The starting design is a 112-residue nanobody set against a TIGR00725 family protein from Thermotogota.

Target: MRIAVIGYSGKIDQSPVRELRDLCLALGKQIARQGHSLWSGGRDGVMALTSMGAASENGEVFGVLPYDEQEEIVQPCPYVKYPIYTGLDFQMRSCVLLKNADLVISIGGACGTAIEIFGAYGYGKPLVLMKNTGGVTERIAGWFDRSAPPFYLDYRKSAPVYIETNVEELTKYYAR

Starting design: EVQLVESGGGLVQAGGSLRLSCVASGITVDEAELAWYRQPPGNERDWVATIYEDVKAYADSVKGRFTVSRDNAKNTLYLQMNSLEPEDTATYYCWDFNRDIWGQGTLVTVSS

Here is the predicted structure of the unmutated complex.
């Protein structure tokens, strides 16, 4: 499977990314151990930590990279084995990442992650919101109180949405 | 002030081994995300290995030959390089990811 991870950008030694370190490393390791490929925006924050986890287990690590505001290539974090240089801005690059994914996993994040959550949903991609990760992921997960999964972001039910707390629970989504 | 100082470079025959050291001051190596990079002559810097917590990751070109480690008591990062090849000839740098601080580098030359 191609498993996309979205979430917080930023420095790994600063909140809110720092508190998510163990989760991100464990997720990357699990994806690699299960024989799946890790896909991300290839940069910092959640993307870098999950990529490091996968690389530590010799996983297949892809990064889908944008141009920045100066139309310069954004460099991948070192753990990206297979960089894909789209030549697109951040939002358009996210569409390439999401359209190519079989499953999308969200960890915290801000406005860019919110766009990606609804983008994945609009493309019909199964989506897992990691609970207790803060940010927009936590806010959207909070919409689905006391309901049974799968959840849906709108009346069209374009994709199944799930909420999980532990990386160990994610293996049920890696089935064909 | 954070400083990183590499040492242990030199001339070595192909198939040989070297151990590089990076002594840190102003940070503790057990809390930092630290990496080794290398710059072959006339080329850009390439990532070699990273250690963060108990997790290690390696570039494909060095897997099985190089080992990254640290000694918290000495506040030192190590790179053990075995089965050296002429293509490993480069200036080796240690780097602190979060502070974007580089050492001055140590030259490794591998003769055929």
């Amino acid at each position: 499977m191609r498993i996309a991870v979205i979430g917080y950008s930023g420095k790994i030694d600063q909140s809110p990314v720092r508190e998510l370190r163990d989760l991100c490393l464990a997720l990357g390791k699990q994806i690699a151990r299960q024989g799946h490929s890790l896909w991300s925006g290839g940069r910092d924050g959640v993307m870098a930590l999950t990529s490091m986890g996968a690389a530590s287990e010799n996983g297949e690590v892809f990064g889908v990279l944008p141009y920045d505001e100066q139309e310069e290539i954004v460099q991948p974090c070192p753990y990206v084995k297979y960089p894909i240089y789209t030549g697109l801005d951040f939002q358009m690059r996210s569409c390439v990442l999401l359209k190519n994914a079989d499953l999308v996993i969200s960890i915290g994040g801000a406005c860019g992650t919110a766009i990606e959550i609804f983008g994945a949903y609009g493309y019909g991609k199964p989506l897992v919101l990691m609970k207790n990760t803060g940010g927009v992921t936590e806010r959207i997960a909070g919409w689905f109180d006391r309901s049974a999964p799968p959840f849906y972001l709108d009346y069209r039910k374009s994709a199944p949405v799930y909420i999980e707390t532990n990386v160990e629970e994610l293996t049920k989504y890696y089935a064909r | 002030e954070v400083q990183l100082v590499e040492s242990g470079g030199g001339l070595v025959q192909a198939g040989g081994s070297l151990r590089l050291s990076c002594v840190a001051s102003g940070i503790t190596v057990d809390e930092a995300e630290l990496a080794w990079y290398r710059q072959p002559p006339g080329n850009e810097r390439d990532w070699v290995a990273t250690i963060y917590e108990d997790v290690k990751a390696y570039a494909d070109s060095v897997k099985g030959r190089f080992t990254v480690s640290r000694d918290n008591a000495k506040n030192t990062l190590y790179l053990q390089m075995n089965s050296l090849e002429p293509e490993d000839t480069a200036t080796y740098y240690c780097w602190d990811f979060n502070r974007d601080i580089w050492g001055q580098g140590t030259l490794v030359t591998v003769s055929s």

Numbering runs sequentially along each chain, not by an antibody scheme. All structures and binding changes here are a model's predictions, not measurements.

The nanobody's CDR2 lies against the target's helices, where Tyr52, Glu53, Val55 and Ala57 cover a surface that includes Arg21, Leu25, Met52 and Ala55. Binder residues Glu33, Trp47 and Thr50 gather around Tyr79 in a target loop, while CDR3 reaches the target's Pro78 and Asp13.

The first variant changes Glu33 to Gln, Ala57 to Val and Asn98 to Asp. Glu33 touches target Ile12 and hydrogen-bonds to Tyr79, Ala57 rests on target Ala55 and Tyr79, and Asn98 lies against target Asp13. The modelled interaction gets stronger, and this becomes the working design. Gln33 keeps its contacts and adds target Met52, while Val57 adds target Ser56. Asp98 hydrogen-bonds to the target's Lys11 and to the backbone of Ile12 and Asp13. That grip on the loop may outweigh the like charge of Asp13, though any of the three replacements could be responsible.

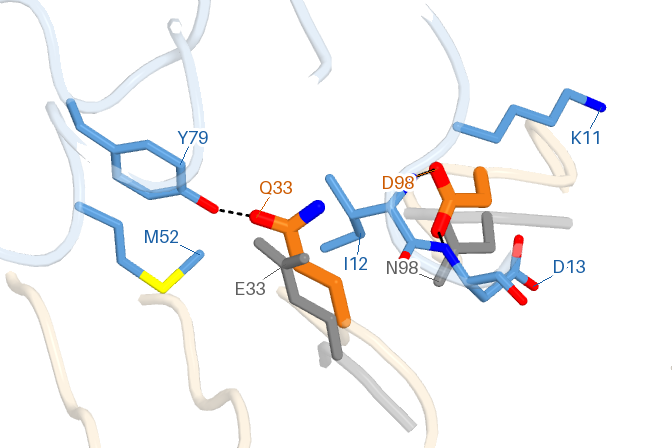
Asn98 to Asp and Glu33 to Gln, with old side chains in gray, new ones in orange, and target Lys11, Ile12, Asp13, Met52 and Tyr79 in blue. Each close-up shows one of several predicted models, with close polar atoms joined by dashes; a bond that most other predictions lack is treated as absent in the text.

Next, Gln33 goes to Leu, Val55 to Ile and Asp98 to Phe. Gln33 and Asp98 hold the hydrogen bonds just described, and Val55 sits on target Leu25 and Met52. This variant is much less likely to bind, by the model, which cannot place it reliably. Neither Leu nor Phe has a side chain that can hydrogen-bond, a plausible but unisolated cause.

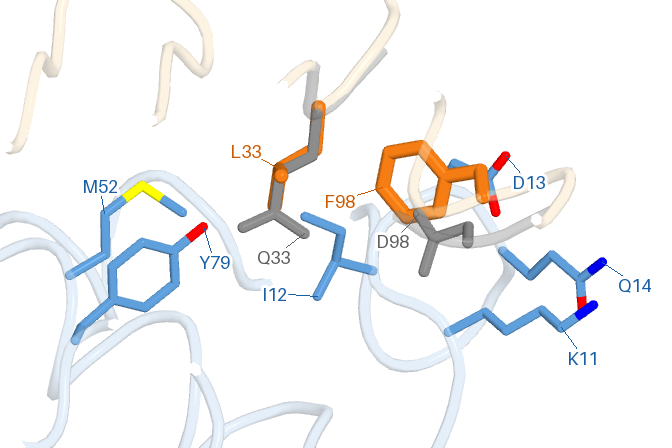
Asp98 to Phe and Gln33 to Leu, overlaid on the earlier pose near target Ile12, Asp13 and Tyr79.

Another variant takes Glu31 to Asn, Thr50 to Ile and Lys56 to Arg. Glu31 has no lasting contact, Lys56 grazes target Ser56, and Thr50 both touches and hydrogen-bonds to target Tyr79. The combination is expected to reduce affinity sharply, and its pose is uncertain. Losing the Thr50 hydroxyl is the natural suspect, as the other two residues contribute few contacts.

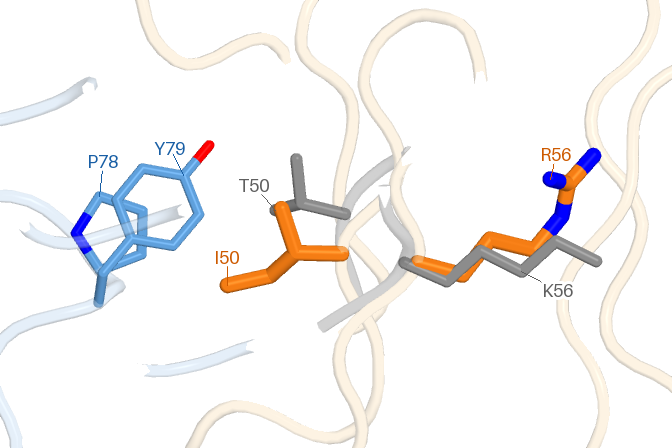
Thr50 to Ile and Lys56 to Arg, with target Pro78 and Tyr79.

Asp98 to Ile is tried alone, at the residue that grips the target loop from Lys11 to Asp13. The result is expected to be a far weaker binder, with no dependable pose. A branched hydrocarbon cannot accept hydrogen bonds from the loop's backbone, which probably explains the loss.

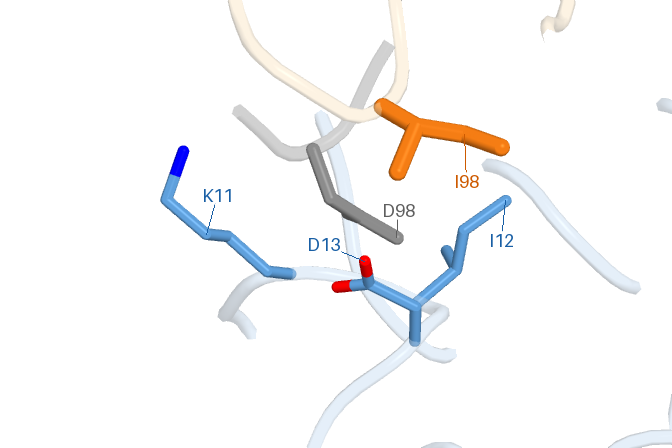
Asp98 to Ile beside target Lys11, Ile12 and Asp13.

Asp98 to Lys reverses the charge next to the target's acidic Asp13. The modelled interaction gets much weaker, and the nanobody finds no settled position. Charge pairing alone would favor Lys, so accepting backbone hydrogen bonds seems to matter more here than complementing Asp13.

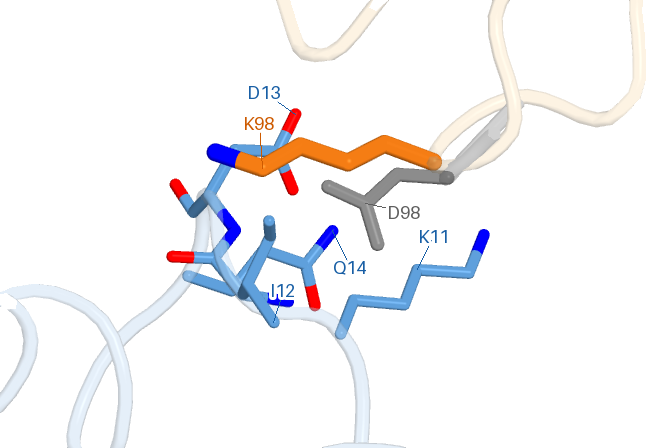
Asp98 to Lys, overlaid on the earlier pose by target residues Lys11 through Gln14.

In CDR2, Tyr52 goes to Asp. The tyrosine lies across target Ile12, Arg21, Leu49 and Met52, and hydrogen-bonds to Arg21. The replacement is expected to enhance affinity greatly, and the variant becomes the working design. Asp52 gives up Ile12 and Leu49 but stays on Met52 and forms a salt bridge with Arg21. Binder Glu31 gains a backbone hydrogen bond to Arg21, and Thr50 now reaches target Met52 as Gln33 leaves it. The charge pair is the likely benefit, perhaps helped by a smaller side chain that lets its neighbors settle in.

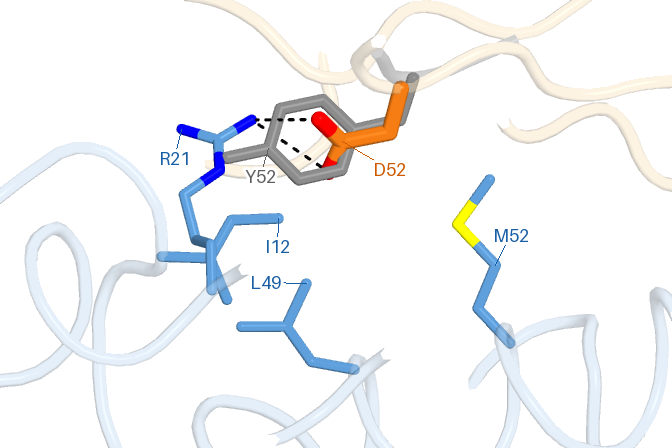
Tyr52 to Asp among target Ile12, Arg21, Leu49 and Met52.

On this new background, Asp98 goes to Gln, again at the hydrogen bonds to target Lys11, Ile12 and Asp13. By the model, binding is much less likely, and no trustworthy pose emerges. Gln can accept hydrogen bonds, but it is one carbon longer than Asp or the original Asn, so reach may matter as much as polarity.

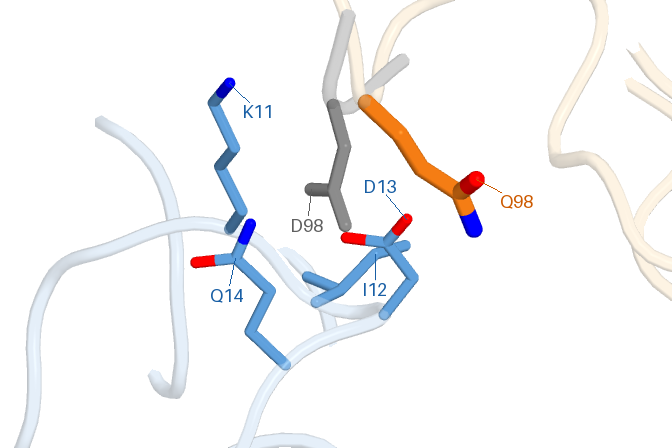
Asp98 to Gln alongside target residues Lys11 through Gln14.

Phe97 to Trp enlarges a CDR3 ring that in the working design nestles among target Ile12, Asp44, Ala48 and Cys77. This is expected to be a much weaker binder, and its placement is unresolved. The pocket may have no room for the double ring.

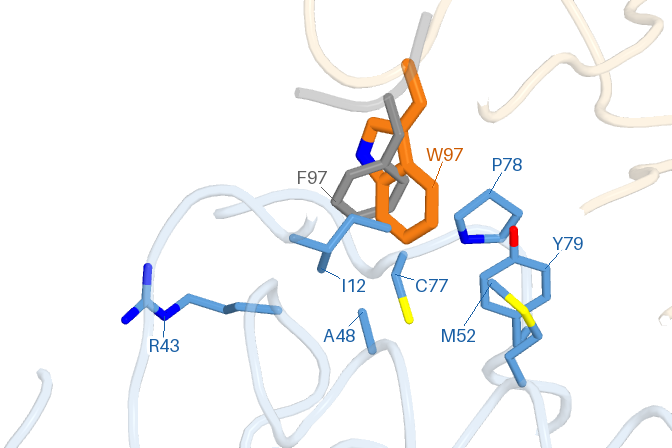
Phe97 to Trp, with target Ile12, Ala48, Cys77 and Tyr79.

Phe97 to Gly removes the side chain from that same pocket. The modelled interaction weakens greatly. Gly97 makes no consistent contact, and the neighbors shift: Asp98 gains a salt bridge to target Arg21 but loses its backbone hydrogen bond to Lys11, and Glu31 loses its bond to Arg21. The ring probably both fills the pocket and steadies CDR3.

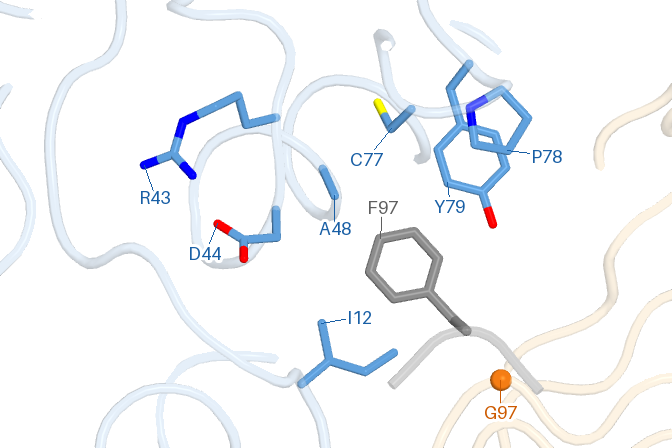
Phe97 to Gly, with target Ile12, Asp44, Ala48 and Cys77.

Phe97 to Asp puts a short acid in place of the ring between target Ile12, Asp44, Ala48 and Cys77. A large drop in affinity is expected, and the model offers no reliable arrangement. A carboxylate would likely fill this mostly nonpolar space poorly and repel the target's Asp44.

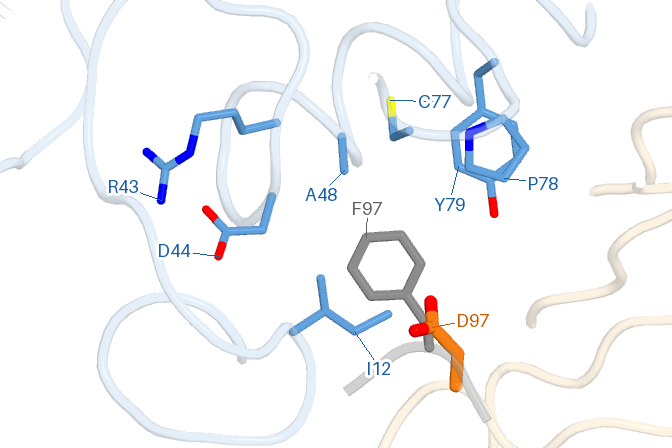
Phe97 to Asp near target Ile12, Asp44, Ala48 and Cys77.

Thr50 to Glu, Val57 to Thr and Arg99 to Lys come together. Thr50 and Val57 both touch target Met52 and Tyr79, and Arg99 forms a salt bridge with target Asp13. The variant is far less likely to bind, by the model, and its position is unclear. A longer, charged residue at 50 may fit badly against Met52 and Tyr79, although the two milder replacements could also contribute.

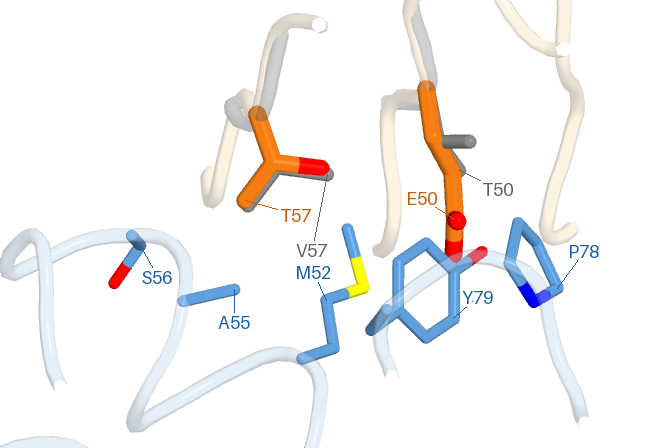
Val57 to Thr and Thr50 to Glu, overlaid on the earlier pose by target Met52, Ala55 and Tyr79.

The next variant changes Ala32 to Asp, Asp52 to Arg and Glu53 to Ser. Ala32 only brushes target Asp13 and Arg21, Asp52 pairs with Arg21, and Glu53 sits near the like-charged target Asp22. The modelled interaction becomes far weaker, without a well-defined pose. Arg52 would turn the attraction to Arg21 into repulsion, which may swamp any relief from removing Glu53, but the effects cannot be separated.

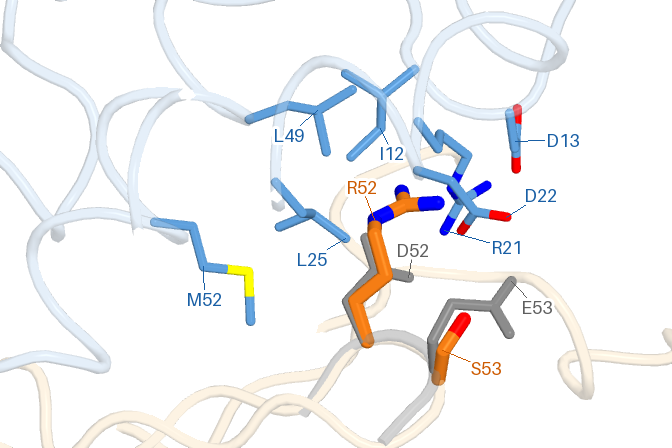
Asp52 to Arg and Glu53 to Ser, overlaid on the earlier pose near target Arg21, Asp22 and Met52.

Gln33 to Glu is combined with Phe97 to Gln and Arg99 to Gly. Gln33 hydrogen-bonds to target Tyr79, Phe97 fills its pocket, and Arg99 pairs with target Asp13. These are expected to reduce affinity greatly, and the nanobody cannot be placed with confidence. Glu33 makes the Tyr79 bond in the starting design, so losing the ring and the salt bridge seems the likelier cause.

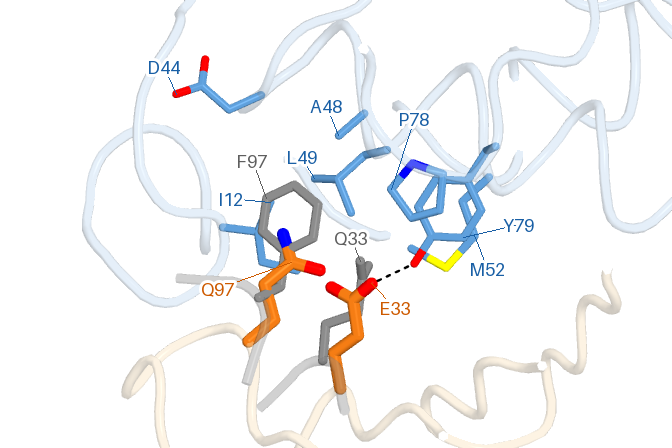
Gln33 to Glu and Phe97 to Gln, with target Ile12, Asp44, Ala48 and Tyr79.

Asp52 to Trp replaces the residue that pairs with target Arg21 and touches Met52. The variant is expected to be a far weaker binder. Trp52 covers target Ile12, Arg21, Leu49 and Met52, much as the original tyrosine does, but the salt bridge disappears, along with the Glu31 bond to Arg21 and the Thr50 contact with Met52. Broader coverage apparently cannot substitute for a compact acid.

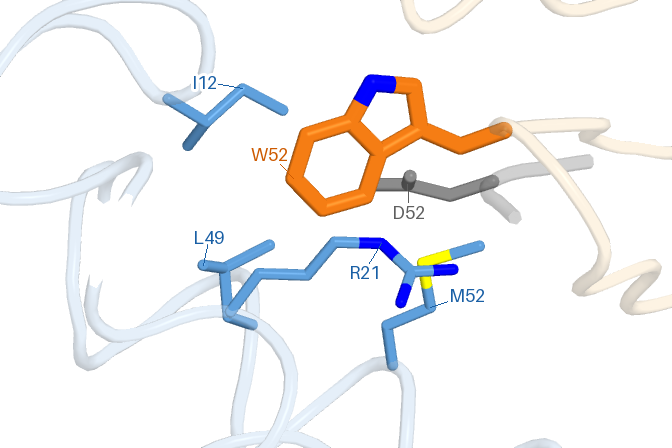
Asp52 to Trp among target Ile12, Arg21, Leu49 and Met52.

Another set takes Ile51 to Leu, Glu53 to Lys and Val57 to Pro. Ile51 scarcely reaches target Met52, Glu53 is near target Asp22, and Val57 rests on target Met52, Ala55, Ser56 and Tyr79. The model makes binding much less likely. Leu51 has no stable contact, Lys53 lies against the like-charged target Arg21, and Pro57 loses Ser56. The binder's Glu31, Thr50 and Val55 each lose a contact too. Repulsion or a proline-distorted CDR2 could be responsible.

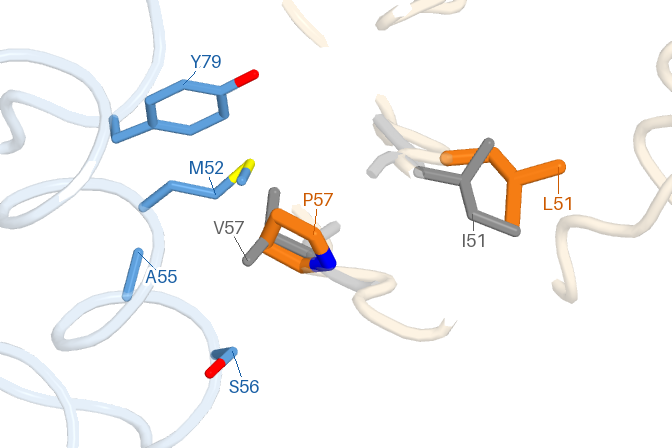
Val57 to Pro and Ile51 to Leu, with target Met52, Ala55, Ser56 and Tyr79.

The best design overall carries Glu33 to Gln, Tyr52 to Asp, Ala57 to Val and Asn98 to Asp. It is expected to be a far stronger binder than the start, and its interface is predicted with confidence.

Final design: EVQLVESGGGLVQAGGSLRLSCVASGITVDEAQLAWYRQPPGNERDWVATIDEDVKVYADSVKGRFTVSRDNAKNTLYLQMNSLEPEDTATYYCWDFDRDIWGQGTLVTVSS

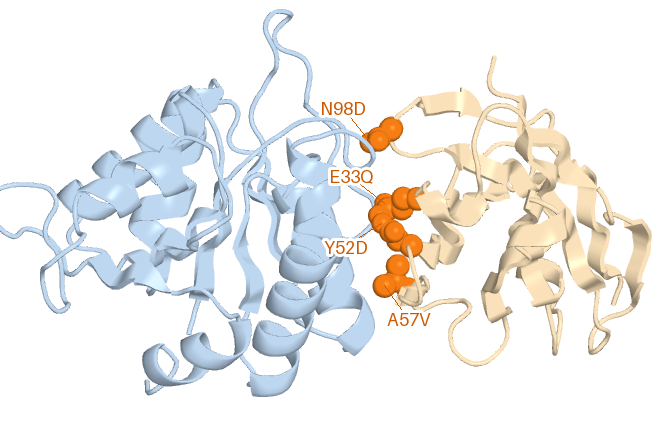
The final complex, with the target pale blue, the binder pale orange and side chains that differ from the start as orange spheres.

For this target, the predictions most clearly favor three binder residues: a short acid at 52 facing the target's Arg21, Phe at 97 in the pocket by Ile12 and Ala48, and Asp at 98 accepting hydrogen bonds from the loop at Ile12 and Asp13. They disfavor large aromatics at 52, a bigger, missing or acidic side chain at 97, and hydrophobic, basic or longer residues at 98.

With less certainty, since these positions change only in groups, they favor hydrogen-bonding Gln33 and Thr50 at the target's Tyr79, valines at 55 and 57 against its helices, and Arg99 opposite its Asp13, and they argue against positive charge near its Arg21. Like charges remain beside target Asp13 and Asp22, but no variant that removes them improves the predicted binding.